# Fitting a helical minibinder to EutM

This site on the bacterial ethanolamine utilization protein EutM poses a mixed chemical problem. A tryptophan and several aliphatic side chains lie close to charged groups and accessible backbone, so a binder has to cover nonpolar surface without leaving polar atoms stranded from water. The structures and outcomes described here all come from computation, and none has been measured in the lab.

Target sequence: MKDALGFIETRGWVSMVGAIDAMAKTAQVEFLGWQQVGGGLVTGVVRGDVASVQAAVSVGAQAAERLGELIAAHVIPKPDPGMLAILPLQDVPSS

Starting minibinder, 89 residues: SEEADAKAFAKIIRRMWKMAKAAIEEPGMLGDEELALLFELLAPIFLRDRKHLRQQIRELLPHAREAARQPGLSPDVRRRIRAVVRALQ

This is the structural model for those sequences.
Amino acid sequence: MKDALGFIETRGWVSMVGAIDAMAKTAQVEFLGWQQVGGGLVTGVVRGDVASVQAAVSVGAQAAERLGELIAAHVIPKPDPGMLAILPLQDVPSS
Amino acid sequence: SEEADAKAFAKIIRRMWKMAKAAIEEPGMLGDEELALLFELLAPIFLRDRKHLRQQIRELLPHAREAARQPGLSPDVRRRIRAVVRALQ
Repeated sequence: MKDALGFIETRGWVSMVGAIDAMAKTAQVEFLGWQQVGGGLVTGVVRGDVASVQAAVSVGAQAAERLGELIAAHVIPKPDPGMLAILPLQDVPSS
Repeated sequence: SEEADAKAFAKIIRRMWKMAKAAIEEPGMLGDEELALLFELLAPIFLRDRKHLRQQIRELLPHAREAARQPGLSPDVRRRIRAVVRALQ
């Protein structure tokens, strides 16, 4: 089954936590992981049906803007089948 | 259903906590102000659903306690983190 992907990129963790909370309250999406690159940037990736992902990204972006700096927000309705394998998500699920 | 929605929410929040915990535990990753803000955001998120996030609350609490004990914190930052500790107890 092919799901849509949603991306939110913020400067800093506070904006990202706010975005994730808003997304989780608003729509049924799966949070796949995150990526941190230099400069304090954090990218979060969600998956779900197109409508849910669009709704989640919309409210997540608004929350990130209220709490700090939103860098980017994107939705990919029909991602290519190999896309998840090439996403450089950091797996830090348990310590 | 309301229970299914709560479980779906909690699943996302548990994943988020694993990521945030890694950042909290990494030396030098977060400044003191950012750390205080992060605890101030995480605590109410977890407390909204004590039923499904009980373990995450139990993990967050000692992290907040340890952060509040760090030498060199400004009085304002320490006070804010101590307030989070009280809310989690």

The binder meets the target mainly through its first two helices. Each mutant is compared with the parent, meaning the best design up to that point.

## The flanks of the helix pair

L41E changes a leucine in binder helix 2 that rests against target V14, V17 and L67. The mutant ranks about level with the parent and is not kept. Of those partners, the glutamate retains only V17, and the salt bridge between binder R15 and target D91 also disappears. The contacts do not explain why these losses cost so little.

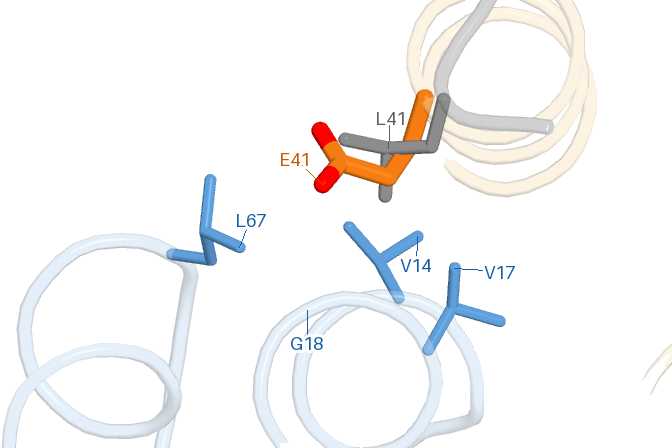
L41E with target V14, V17, G18 and L67, showing the old side chain in gray, the new one in orange and target residues in blue. Each close-up shows one of several predicted models, with close polar atoms joined by dashes; the text counts only contacts that most of the models share.

K18E reverses the charge of a helix 1 lysine that has no consistent partner on the target. Predicted affinity is essentially unchanged, and K18 stays. The glutamate does reach target V92, but a charged side chain against a loop valine probably offers little.

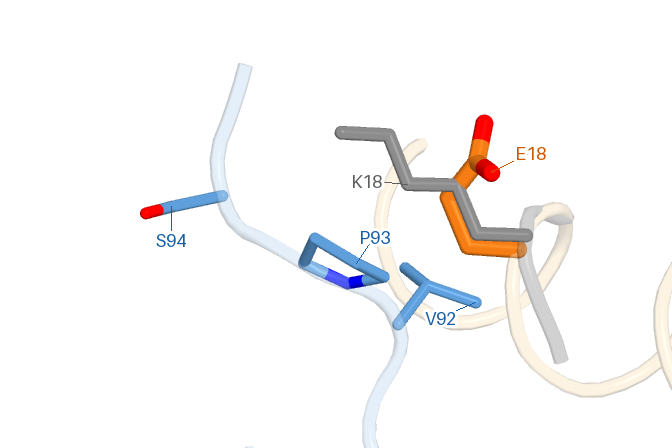
Binder change K18E, shown with target V92, P93 and S94.

## Around target W13, V14, V17 and I20

Binder E34, in helix 2, hydrogen-bonds to the backbone of target W13, and E34W exchanges its carboxylate for an indole. This mutant is predicted to bind far worse. No reliable bound arrangement emerges for it. Tryptophan cannot accept a hydrogen bond as glutamate does, so the binder likely loses a point of attachment while gaining awkward bulk.

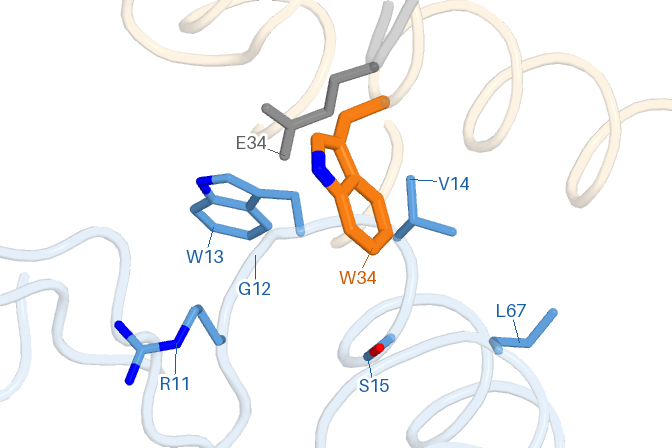
E34W superimposed on the parent's pose, with target R11, G12, W13, V14, S15 and L67.

M19Q alters a helix 1 methionine that lies against target W13 and W34. Predicted affinity decreases sharply, and the binder's placement becomes uncertain. Glutamine is close to methionine in length, which points to polarity as the trouble: an amide gives up favorable interactions with water to sit among aromatic rings.

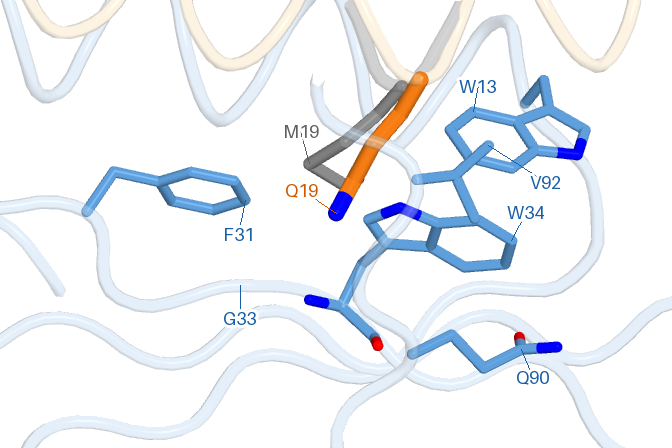
M19Q overlaid on the parent's pose, with target W13, F31, G33, W34, Q90 and V92.

One turn earlier, binder M16 covers target V17 and I20, and M16A trims it to a methyl group. The mutant ranks far below the parent. Its modelled complex is too uncertain to read, but alanine presumably cannot reach the two aliphatic side chains and leaves a gap.

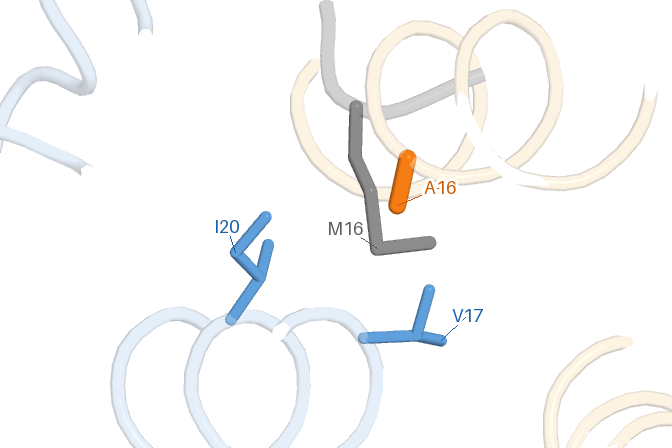
Binder change M16A beside target V17 and I20.

L37F puts an aromatic ring in place of the helix 2 leucine that touches target V14. The result is a large decrease in predicted affinity, with no dependable docking geometry. Both residues are hydrophobic, so the likelier fault is that the larger, rigid ring fits poorly here.

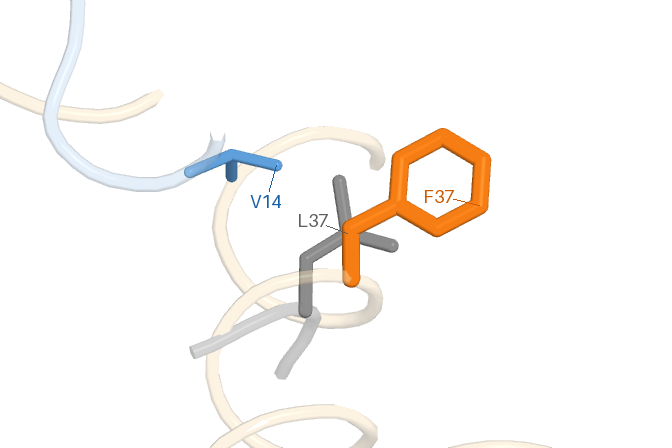
Binder change L37F next to target V14.

M16Y replaces the binder methionine over target V17 and I20 with tyrosine. It ranks much worse, so the starting design is still the parent. The binder cannot be placed with confidence. Taken with the alanine result, this suggests a space that needs filling but suits a flexible chain better than a flat ring tipped with a hydroxyl.

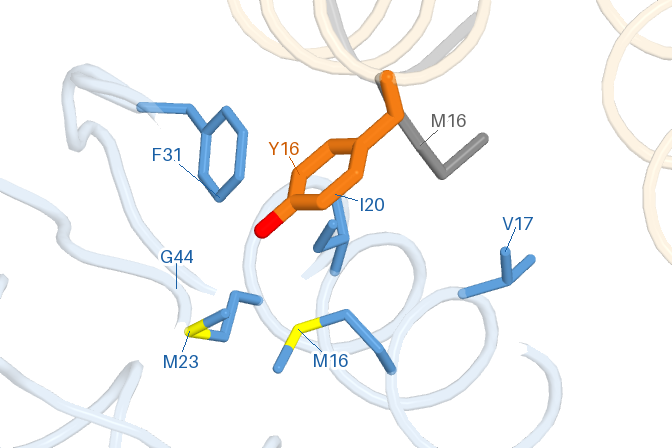
Binder change M16Y laid over the parent's pose, with target M16, V17, I20, M23, F31 and G44.

L37E turns the binder leucine against target V14 into an acid. Predicted affinity increases greatly, and this mutant becomes the parent. The glutamate only grazes V14, and the new contacts appear elsewhere: binder M19 adds target M16 and I20, and binder M29, in the loop, meets target W13. Binder L41 loses its contact with target L67. One reading, consistent with L37F, is that a hydrophobic group at position 37 holds the binder in a less favorable seat, while a side chain content in water lets helix 1 and the loop settle in.

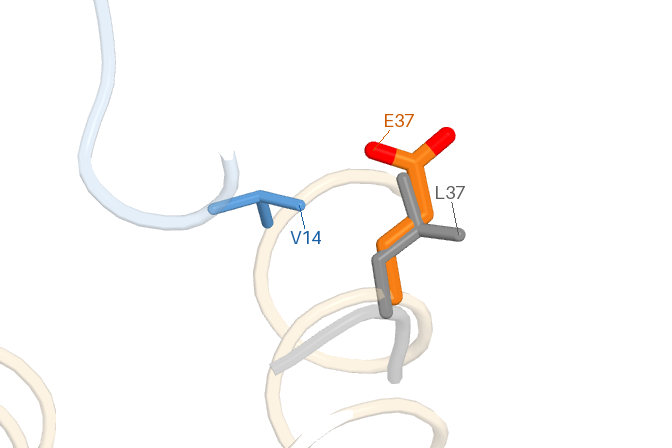
Binder change L37E next to target V14.

On the L37E parent, M19F changes a methionine that now contacts target W13, M16, I20 and W34. The mutant is predicted to bind much worse and has no well-defined position on the target. Since both glutamine and phenylalanine fare badly, this spot seems to need methionine's slender shape as well as its nonpolar character.

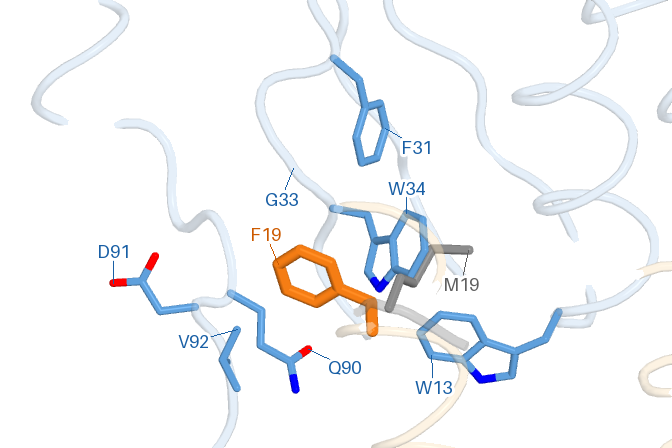
M19F among target W13, F31, G33, W34, Q90, D91 and V92.

E34K reverses the charge of the binder glutamate that, in this parent, both leans on target W13 and hydrogen-bonds to its backbone. The ranking is far worse, and the model yields no trustworthy complex. Lysine is flexible but, like tryptophan, has no side-chain acceptor, which strengthens the case that the hydrogen bond matters.

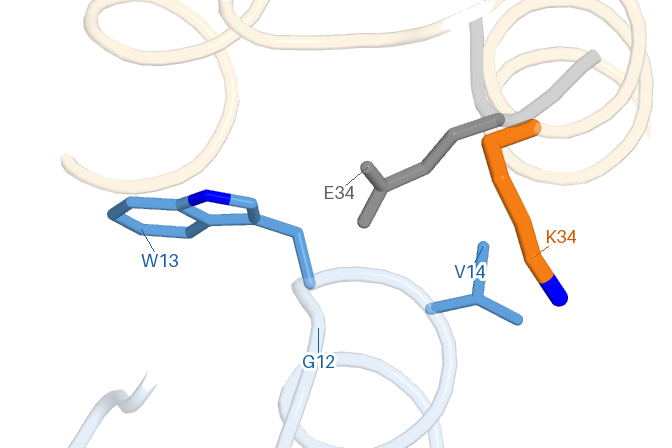
Binder change E34K with target G12, W13 and V14.

M16G removes the binder side chain that covers target V17 and I20. Predicted affinity falls steeply, and the binding mode is left unresolved. Glycine probably opens the same gap as alanine, and its backbone freedom may also destabilize helix 1.

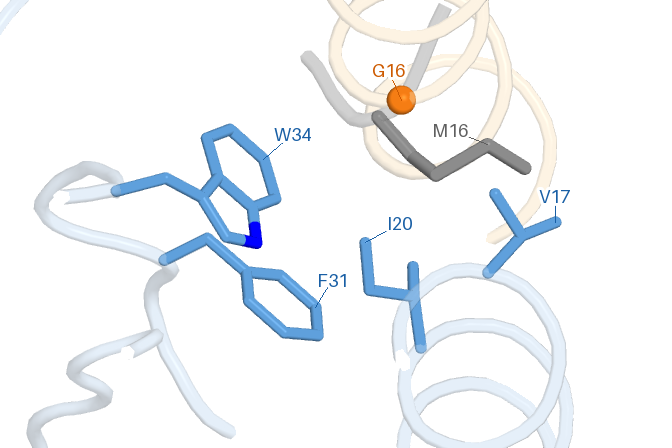
Binder change M16G with target V17, I20, F31 and W34.

M16W puts the largest side chain where that same methionine meets target V17 and I20. This mutant ranks far worse, leaving L37E as the parent. There is no credible pose to inspect, though crowding by the indole is plausible. With small and aromatic replacements both disfavored, binder position 16 appears to have a narrow tolerance for size and shape.

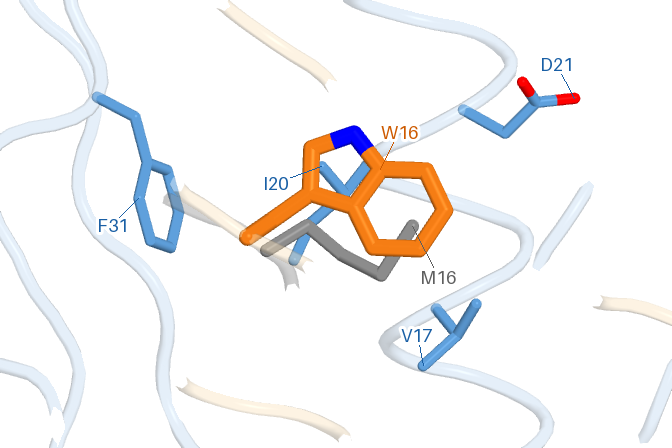
Binder change M16W with target V17, I20, D21 and F31.

## Helix 1 along target A24, K25 and the strand

F9R substitutes arginine for a binder phenylalanine that lies across target A24 and K25. The mutant is predicted to bind better, and F9R+L37E is carried forward as the parent. Arginine keeps both partners, so the contacts alone do not account for the gain. Perhaps its methylene groups supply enough packing at this end of the site, while its charged tip tolerates water better than a phenyl ring does.

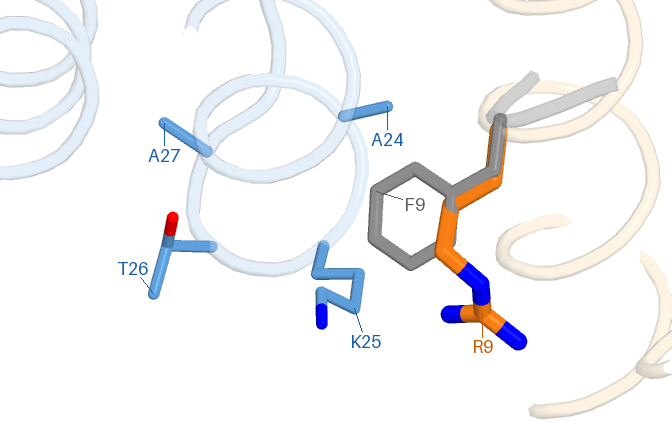
Binder change F9R with target A24, K25, T26 and A27.

In this parent, binder R15 hydrogen-bonds to the backbone of target F31 and L32 and also rests on F31. R15S shortens it to serine. Predicted affinity hardly moves, and R15 is retained. Serine still touches F31 but makes neither hydrogen bond. Those bonds may bring little net benefit because water can take their place.

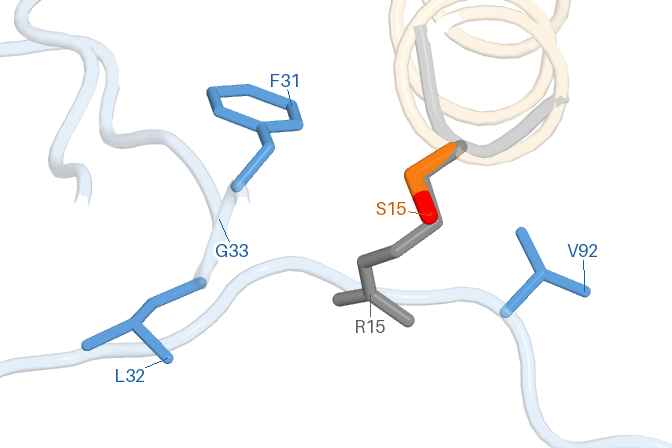
Binder change R15S with target F31, L32, G33 and V92.

## The target's tryptophans

E34W is now made on the F9R+L37E parent, where the binder glutamate still contacts target W13 and bonds to its backbone. The mutant ranks far worse, as it does on the starting design, and again lacks a convincing bound structure. The gains at other positions apparently cannot make up for losing this glutamate.

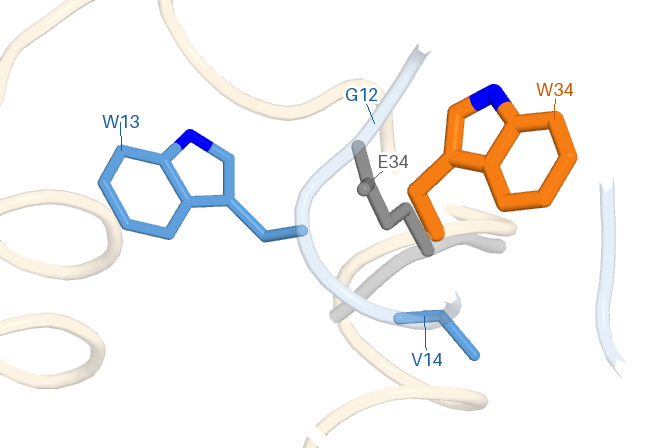
Binder change E34W with target G12, W13 and V14.

M19E places a carboxylate where the binder methionine touches target W13, M16, I20 and W34. A large drop in predicted affinity follows. The glutamate stays against both tryptophans but loses target M16 and I20. The effect spreads: binder I12, I13 and M29 part from target V29, A24 and W13, respectively, while binder M16 picks up target W34 and binder L41 regains target L67. Burying a charge is costly, so the glutamate probably avoids the aliphatic surface and shifts the binder with it.

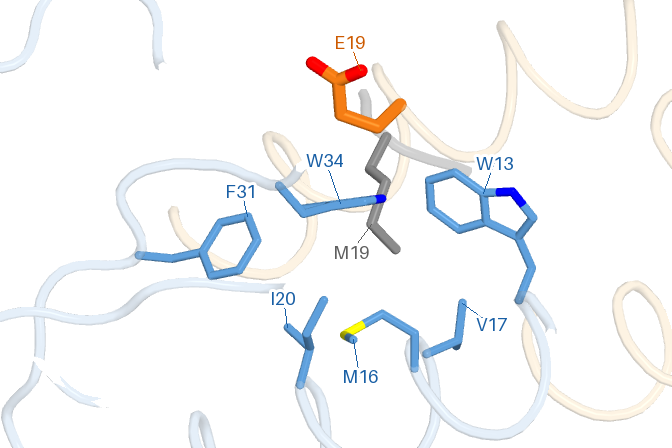
M19E among target W13, M16, V17, I20, F31 and W34.

## The charged patch at target D21 and K25

R48W replaces a helix 2 arginine that forms a salt bridge with target D21 but also sits near the positive charge of target K25. The mutant is predicted to bind about as well as the parent, so R48 stays. Tryptophan finds no lasting contact with the target. Losing an attraction and a repulsion together may roughly cancel out.

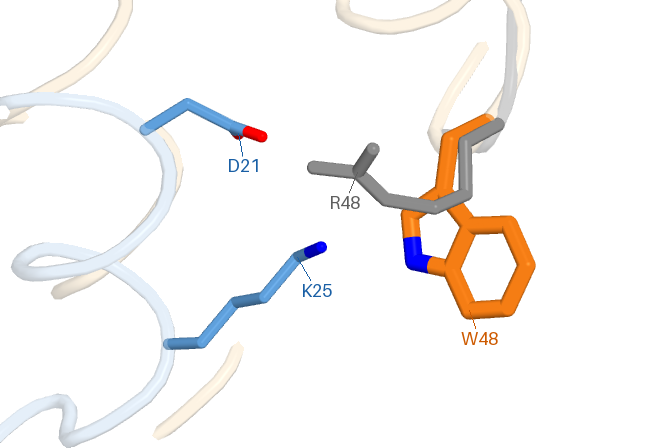
Binder change R48W with target D21 and K25.

## The interface as a whole

The best design in the series is F9R+L37E. It ranks far better than the start, and its interface is predicted with confidence.

Final sequence: SEEADAKARAKIIRRMWKMAKAAIEEPGMLGDEELAELFELLAPIFLRDRKHLRQQIRELLPHAREAARQPGLSPDVRRRIRAVVRALQ

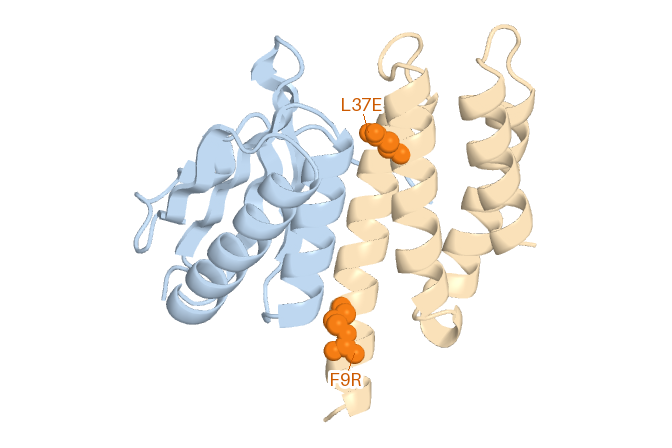
The whole final complex, with the target in pale blue, the binder in pale orange and the changed side chains, R9 and E37, as orange spheres.

The predictions favor an interface carried by binder M16, M19 and E34. The methionines supply flexible, nonpolar chains, with position 16 over target V17 and I20, and position 19 against target W13, M16, I20 and W34. Position 34 appears to need a hydrogen-bond acceptor for the backbone of target W13, a residue also contacted by binder A23, M29 and L30.

Around that center, more hydrophobicity is not necessarily favored. Glutamate ranks far above leucine at binder position 37, beside target V14, and arginine ranks above phenylalanine at position 9, over target A24 and K25. Binder positions 15, 18, 41 and 48 each tolerate the one change tried, so a visible hydrogen bond or salt bridge need not be essential.

The binder changes to avoid, according to the predictions, are tiny or aromatic residues at 16, an amide, acid or phenyl ring at 19, tryptophan or lysine at 34, and phenylalanine at 37.